# Side-chain substitutions in a nanobody against a DM2 domain

The target was a bacterial DM2 domain-containing protein.

Target sequence: MTTTPKKKNSAFMRPVQVSETLAEIVGAGPMPRTEVTKKLWDYIKKHKLQDPKNKRNINPDAKLAKALGSPQPIDMFKMTSKISQHLKEPTAAPAR

Starting nanobody, numbered sequentially along the chain: EVQLVESGGGLVQAGGSLRLSCVASGITIDLLYMAWYRQPPGNERDWVATILDDVTDYADSVKGRFTVSRDNAKNTLYLQMNSLEPEDTATYYCWDKTNGIWGQGTLVTVSS

Here is the predicted structure of the unmutated complex.
């Protein structure tokens, strides 16, 4: 608990690989996680995928549903977690 | 290098207000999944508030009293804290969940 954040600093600098499915939405990787997030939201806003009655809910279109594995509406915070499954770190060194 | 730097903490009387700032450098925080956490003395970090784009959510203990917001032009996340109570005494941390980055924290002490 007291020794946290030090080991996470290098992750901000590393582009991640993007699955073919997610690449249809955000473009091919590699790219930083920040860029993935921004392009995903650009797509969502461009295609008006937020529920107009509750902006927290996302109604996926066909491409986004394929990446999420379901066409069902999803909470935006849960969506972000599922989308991270389509990102792969560069080959990482084994634990120390 | 990416940094989050909190400021605005201090000593305030119960019922008072403070606005915390979290200035980001090395990264643009627009649209990012960010949050405020707090760590009371001798306790674990507790979630306070979350923002993703312009959508916010709050812990029950702070609803109606605290407001998280983001100023993209200043690359800054804010926490407006009103009607402060002694139980709000803690070190407050800004967190960028997208990149896994914590700030250094700013101490808020609420006296009765």
């Amino acid at each position: 608990m007291t020794t946290t954040p030090k080991k996470k600093n290098s992750a901000f600098m590393r582009p991640v690989q993007v699955s073919e499915t997610l690449a249809e939405i955000v473009g091919a990787g590699p790219m930083p996680r920040t860029e993935v997030t921004k392009k995903l939201w650009d797509y969502i806003k461009k295609h008006k995928l937020q529920d107009p009655k509750n902006k927290r809910n996302i109604n996926p279109d066909a491409k986004l549903a394929k990446a999420l594995g379901s066409p069902q509406p999803i909470d935006m915070f849960k969506m972000t977690s599922k989308i991270s499954q389509h990102l792969k770190e560069p080959t990482a060194a084994p634990a120390r | 290098e990416v940094q989050l730097v909190e400021s605005g903490g201090g000593l305030v009387q119960a019922g008072g207000s403070l606005r915390l700032s979290c200035v980001a450098s090395g990264i643009t925080i627009d649209l990012l999944y960010m949050a405020w956490y707090r760590q009371p003395p001798g306790n674990e970090r507790d979630w306070v508030a979350t923002i993703l784009d312009d959508v916010t959510d709050y812990a029950d203990s702070v609803k109606g009293r605290f407001t998280v917001s983001r100023d993209n032009a200043k690359n800054t996340l804010y926490l407006q804290m009103n009607s402060l109570e002694p139980e709000d005494t803690a070190t407050y941390y800004c967190w960028d969940k997208t990149n896994g980055i914590w700030g250094q924290g700013t101490l808020v002490t609420v006296s009765s």

All structures and binding outcomes here were predicted computationally, and none was measured in an assay.

## 1. L52T and G100P

Together, L52T and G100P made the binder far less sticky toward the target in the prediction. In the parent, CDR2 residue L52 lay against the target's W41, M76 and F77, while G100 in CDR3 only grazed target F12. The mutant could not be placed reliably. Threonine may have covered the hydrophobic patch poorly, or proline may have strained CDR3, but their effects could not be separated. The parent was retained.

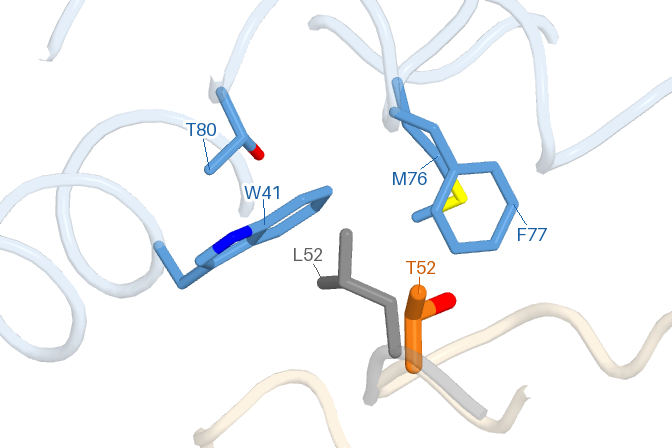
L52T is overlaid on the parent's pose near target W41, M76, F77 and T80, with the old side chain gray, the new one orange and target residues blue. Throughout, dashed lines are the polar contacts of just the one model drawn; the text follows the consensus of the predictions, so the two can differ.

## 2. N99L

N99L seemed roughly neutral for predicted binding. This CDR3 position traded a hydrogen bond to target T34 for nonpolar contact with T34 and F12. Elsewhere, binder D30 formed a salt bridge with target K38, and binder L52 and K97 reached target T80 and S81, respectively. The added contacts may only have offset the lost hydrogen bond, and the substitution was not kept.

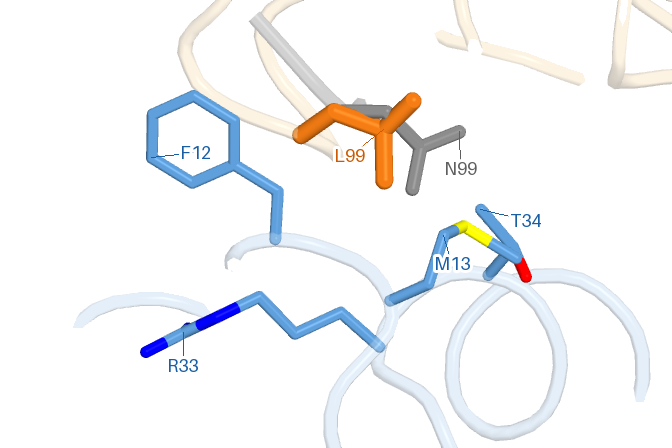
N99L is shown with target F12, M13, R33 and T34.

## 3. L32E and D57W

In this binder, L32E with D57W sharply reduced predicted binding. CDR1 residue L32 had rested on target T37, and CDR2 residue D57 had formed a salt bridge with target R56. The mutant had no dependable binding orientation. Either a new charge at a packing site or the loss of a charge pair could have been responsible. Both substitutions were discarded.

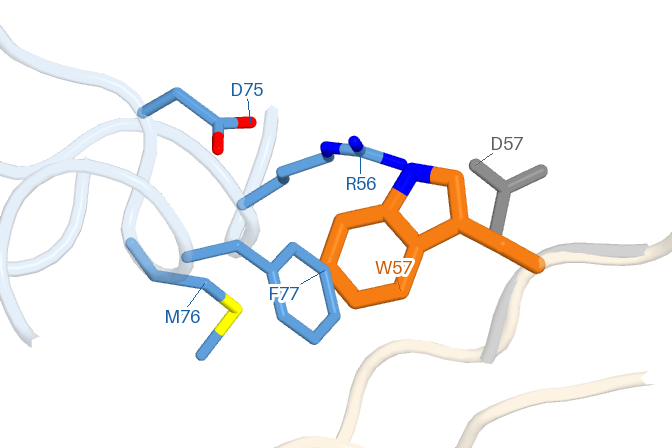
D57W is overlaid on the parent's pose beside target R56, D75, M76 and F77.

## 4. L52F and V55W

L52F and V55W left the binder much less sticky in the model. In the parent, these CDR2 residues shared the target's M76 and F77, with L52 also touching W41, and V55 touching K55 and R56. No convincing complex emerged. Aromatic rings can suit hydrophobic surfaces, but one or both probably took up too much room here. The parent stayed.

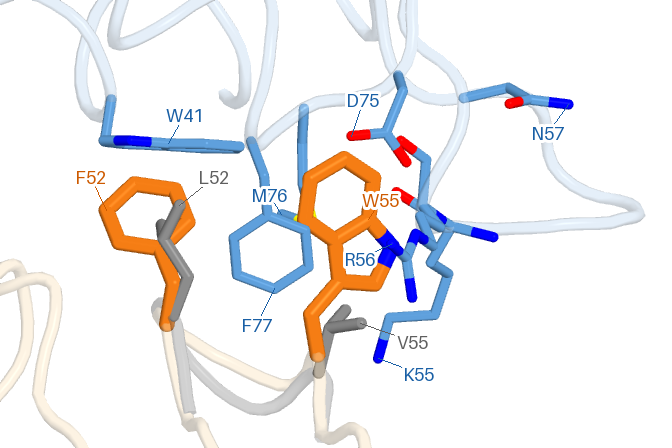
L52F and V55W are overlaid on the parent's pose among target W41, K55, R56, M76 and F77.

## 5. L31I

L31I appeared to make little difference to predicted binding. Leucine at this CDR1 position leaned on target K38, and isoleucine kept that contact while also reaching W41. The two isomers have the same size and similar hydrophobicity, which plausibly made them interchangeable. Leucine was retained.

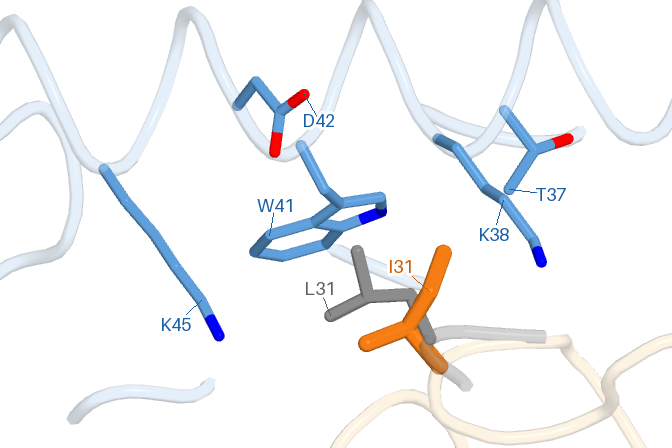
L31I is shown near target T37, K38 and W41.

## 6. V55M

V55M greatly weakened predicted binding. The parent's valine fitted among target K55, R56, M76 and F77, whereas the mutant could not be docked with confidence. Methionine is also hydrophobic, but longer and more flexible. This suggested that the site needed a compact side chain, consistent with the earlier mutant containing V55W. Valine stayed.

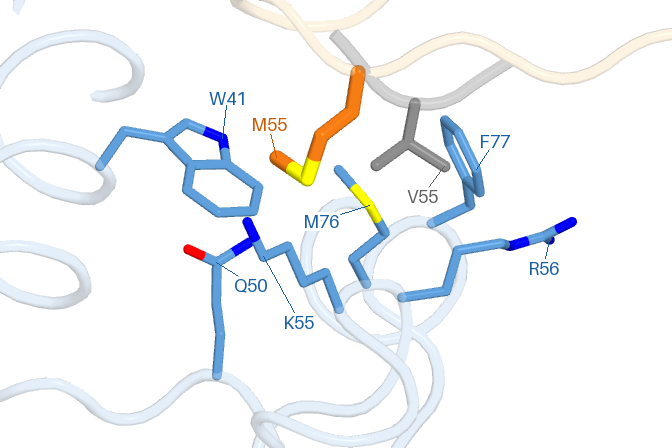
V55M is overlaid on the parent's pose near target K55, R56, M76 and F77.

## 7. Y33I and G100R

Y33I and G100R together were predicted to make the binder stickier. In CDR1, I33 covered target F77 and T80, as tyrosine had. In CDR3, glycine had brushed target F12, and arginine made no persistent contact. The contacts did not explain the gain, and neither substitution could be credited alone. This mutant became the parent.

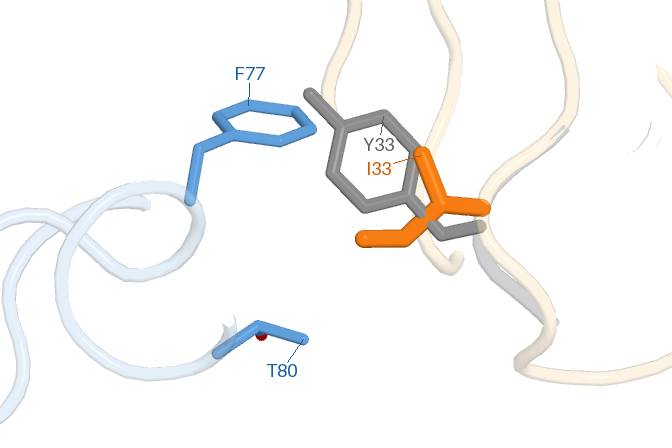
Y33I is shown beside target F77 and T80.

## 8. T98I

T98I seemed to help binding in the prediction. Threonine at this CDR3 position had only skimmed target R33 and T37, while isoleucine settled against R33 and S84. Its larger nonpolar surface probably fitted better along the hydrocarbon part of the arginine. Binder V2, I33 and L52 also gained contact with target M13, S81 and T80, respectively, although binder V55 lost target K55. T98I was carried forward.

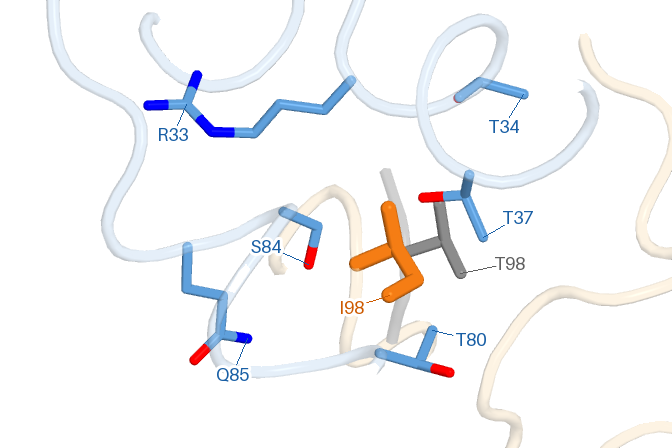
T98I is shown among target R33, T34, T37 and S84.

## 9. R100I

In this background, R100I reduced predicted binding. Binder R100 by now lay against target F12, and isoleucine did the same, so the contacts gave no clear explanation. Arginine's reach or polar tip may have offered something that a purely hydrophobic side chain lacked. R100 was kept.

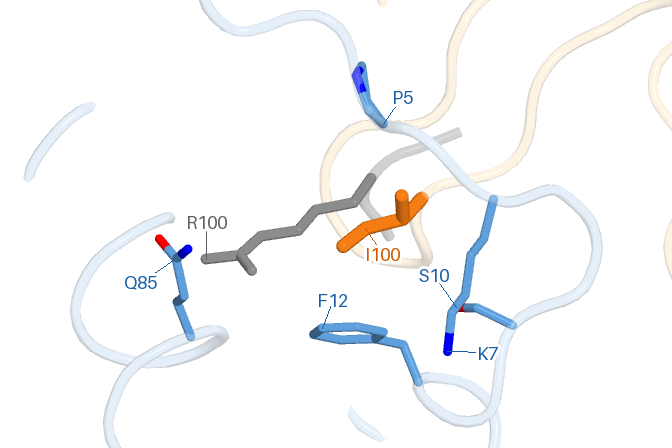
R100I is shown near target S10, F12 and Q85.

## 10. L31N

L31N rendered the binder less sticky in the model. In the current parent, L31 touched target W41, but asparagine lay against K38 instead. Binder T28 also lost its backbone hydrogen bond to target K38, and binder L32 left target T37. Since isoleucine had been tolerated, a hydrophobic residue here probably helped seat CDR1. The substitution was dropped.

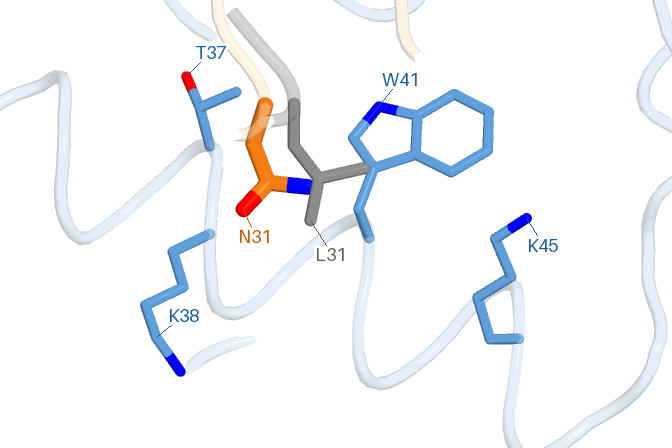
L31N is shown with target T37, K38, W41 and K45.

## 11. I51V

I51V appeared to hurt predicted binding. Both side chains at this CDR2 position had only marginal contact with target F77, yet the binder shifted. Its D57 gained contact with F77, while its T28, L31 and L32 lost their interactions with target K38, W41 and T37, respectively. I51 may therefore have supported the binding loops from behind, and it was retained.

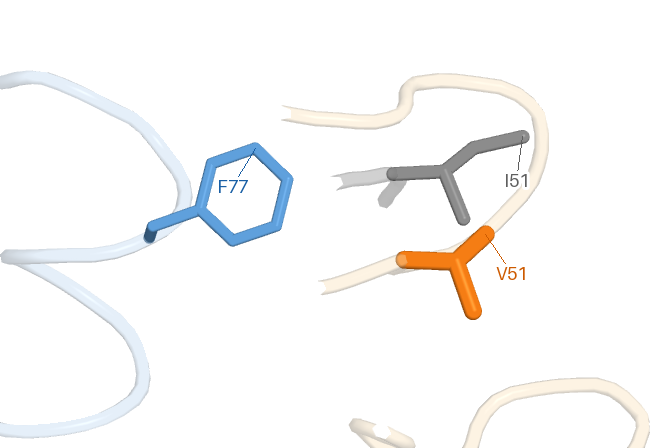
I51V is shown with target F77.

## 12. I98F

I98F lowered predicted binding by a wide margin. Phenylalanine still met target R33, but touched T80 in place of S84. Binder I33 and L52 lost target S81 and T80, respectively, although binder V55 regained target K55. The ring was probably too bulky for a site that threonine had underfilled. Isoleucine stayed.

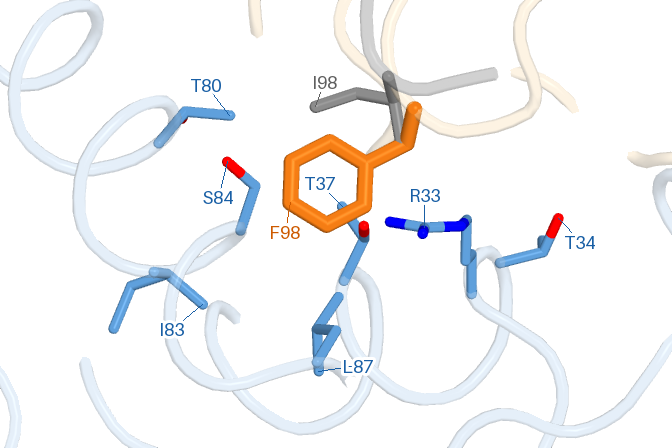
I98F is shown among target R33, T80, I83 and S84.

## 13. I51N

I51N left the binder less sticky by prediction. Asparagine, like isoleucine, scarcely reached target F77. The losses again lay elsewhere: binder T28 gave up its backbone hydrogen bond to target K38, and binder I33 and L52 came away from target S81 and T80. Together with I51V, this suggested a structural role that needed isoleucine's full hydrophobic volume. The parent was unchanged.

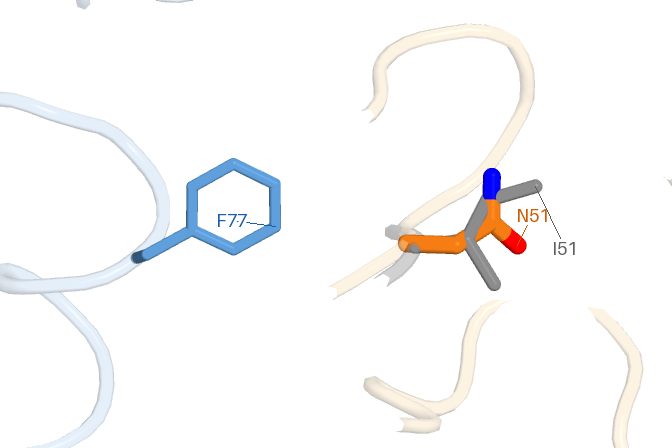
I51N is shown with target F77.

## 14. I33D

I33D seemed to harm predicted binding. Binder I33 had spanned target F77, T80 and S81, whereas aspartate kept only F77, and binder I98 lost target S84. Tyrosine and isoleucine had both offered a nonpolar surface here. A short carboxylate probably covered the site less well and was costly to shield from water. The mutant was set aside.

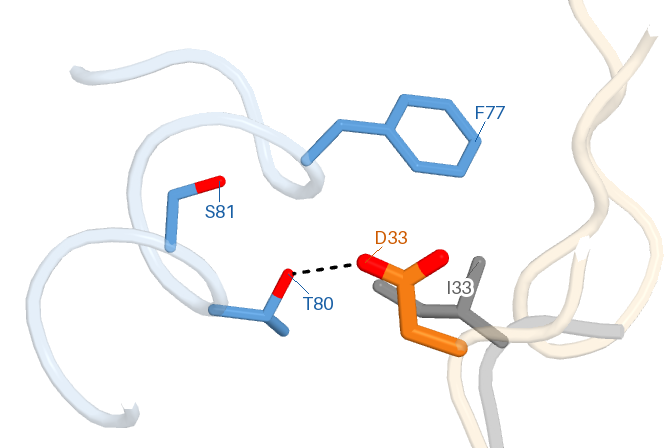
I33D is shown beside target F77, T80 and S81.

## 15. K97H

In this binder, K97H boosted predicted binding. The CDR3 lysine had made a backbone hydrogen bond to target Q85. Histidine preserved it, rested against Q85 and added a hydrogen bond to target S81. The backbone of binder I98 also bonded to Q85. A compact ring able to both pack and hydrogen-bond probably suited this polar stretch of helix better than a flexible lysine. This mutant became the parent.

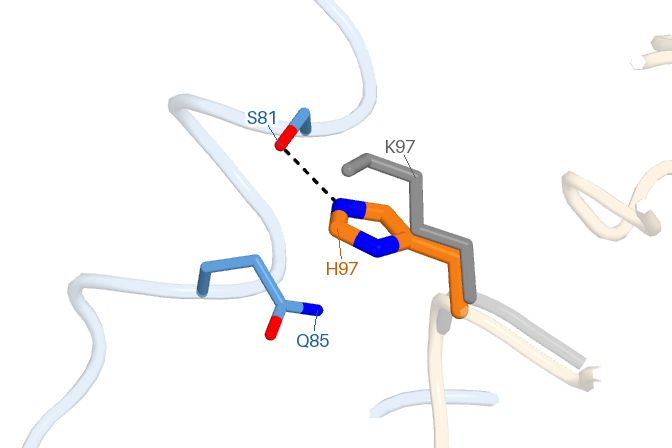
K97H is shown with target S81 and Q85.

## 16. D53W

D53W made the binder far less sticky in the prediction. CDR2 residue D53 had formed a salt bridge with target K45, and the mutant yielded no trustworthy complex. Tryptophan removed the complementary charge and added considerable bulk, either of which could have unseated the loop. Aspartate was retained.

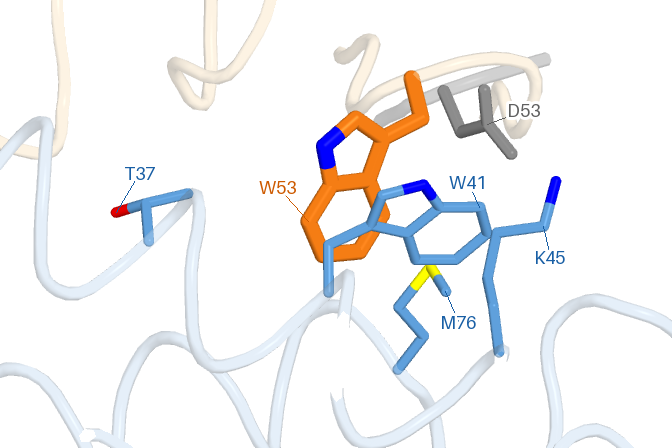
D53W is overlaid on the parent's pose near target T37, W41, K45 and M76.

## What the predictions favored

The best design came from mutant 15 and carried Y33I, K97H, T98I and G100R. It had a confidently modelled interface and was predicted to bind far better than the starting nanobody.

Final sequence: EVQLVESGGGLVQAGGSLRLSCVASGITIDLLIMAWYRQPPGNERDWVATILDDVTDYADSVKGRFTVSRDNAKNTLYLQMNSLEPEDTATYYCWDHINRIWGQGTLVTVSS

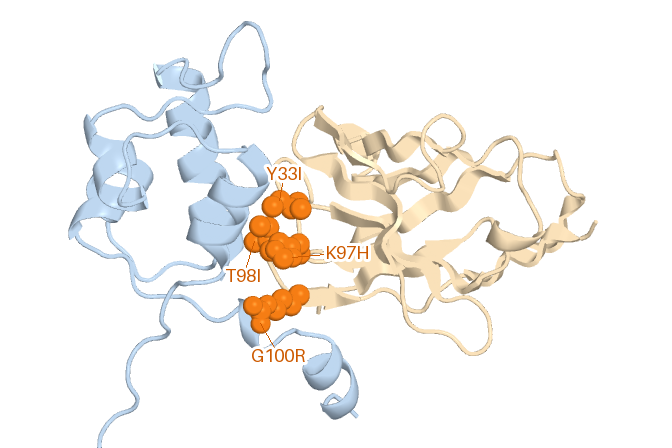
The final complex is shown with the target pale blue, the binder pale orange and the side chains that differ from the start as orange spheres.

The predictions favored modestly sized hydrophobic side chains over the target's W41, M76, F77 and T80. Binder L52 and V55 supplied these in CDR2, and L31 and I33 in CDR1, with L32 on neighboring target T34 and T37. Binder I51 mattered despite hardly touching the target. Alongside this patch, binder D53, D54 and D57 paired with target K45, K55 and R56, respectively, although only D53 was replaced on its own.

In CDR3, the predictions favored histidine at 97 for hydrogen bonding near target S81 and Q85, and isoleucine at 98 against target R33 and S84. Position 99 accepted asparagine or leucine. Arginine was preferred to isoleucine at 100, where it finally lay on target F12 and hydrogen-bonded to Q85.

The changes to avoid, by these predictions, were a longer side chain at binder position 55, bulky rings at 53 or 98, small polar residues at 31 or 33, and a smaller or polar residue at 51. Changes at 32, 52 and 57, and proline at 100, fared badly only as parts of pairs, so their individual costs remained unknown.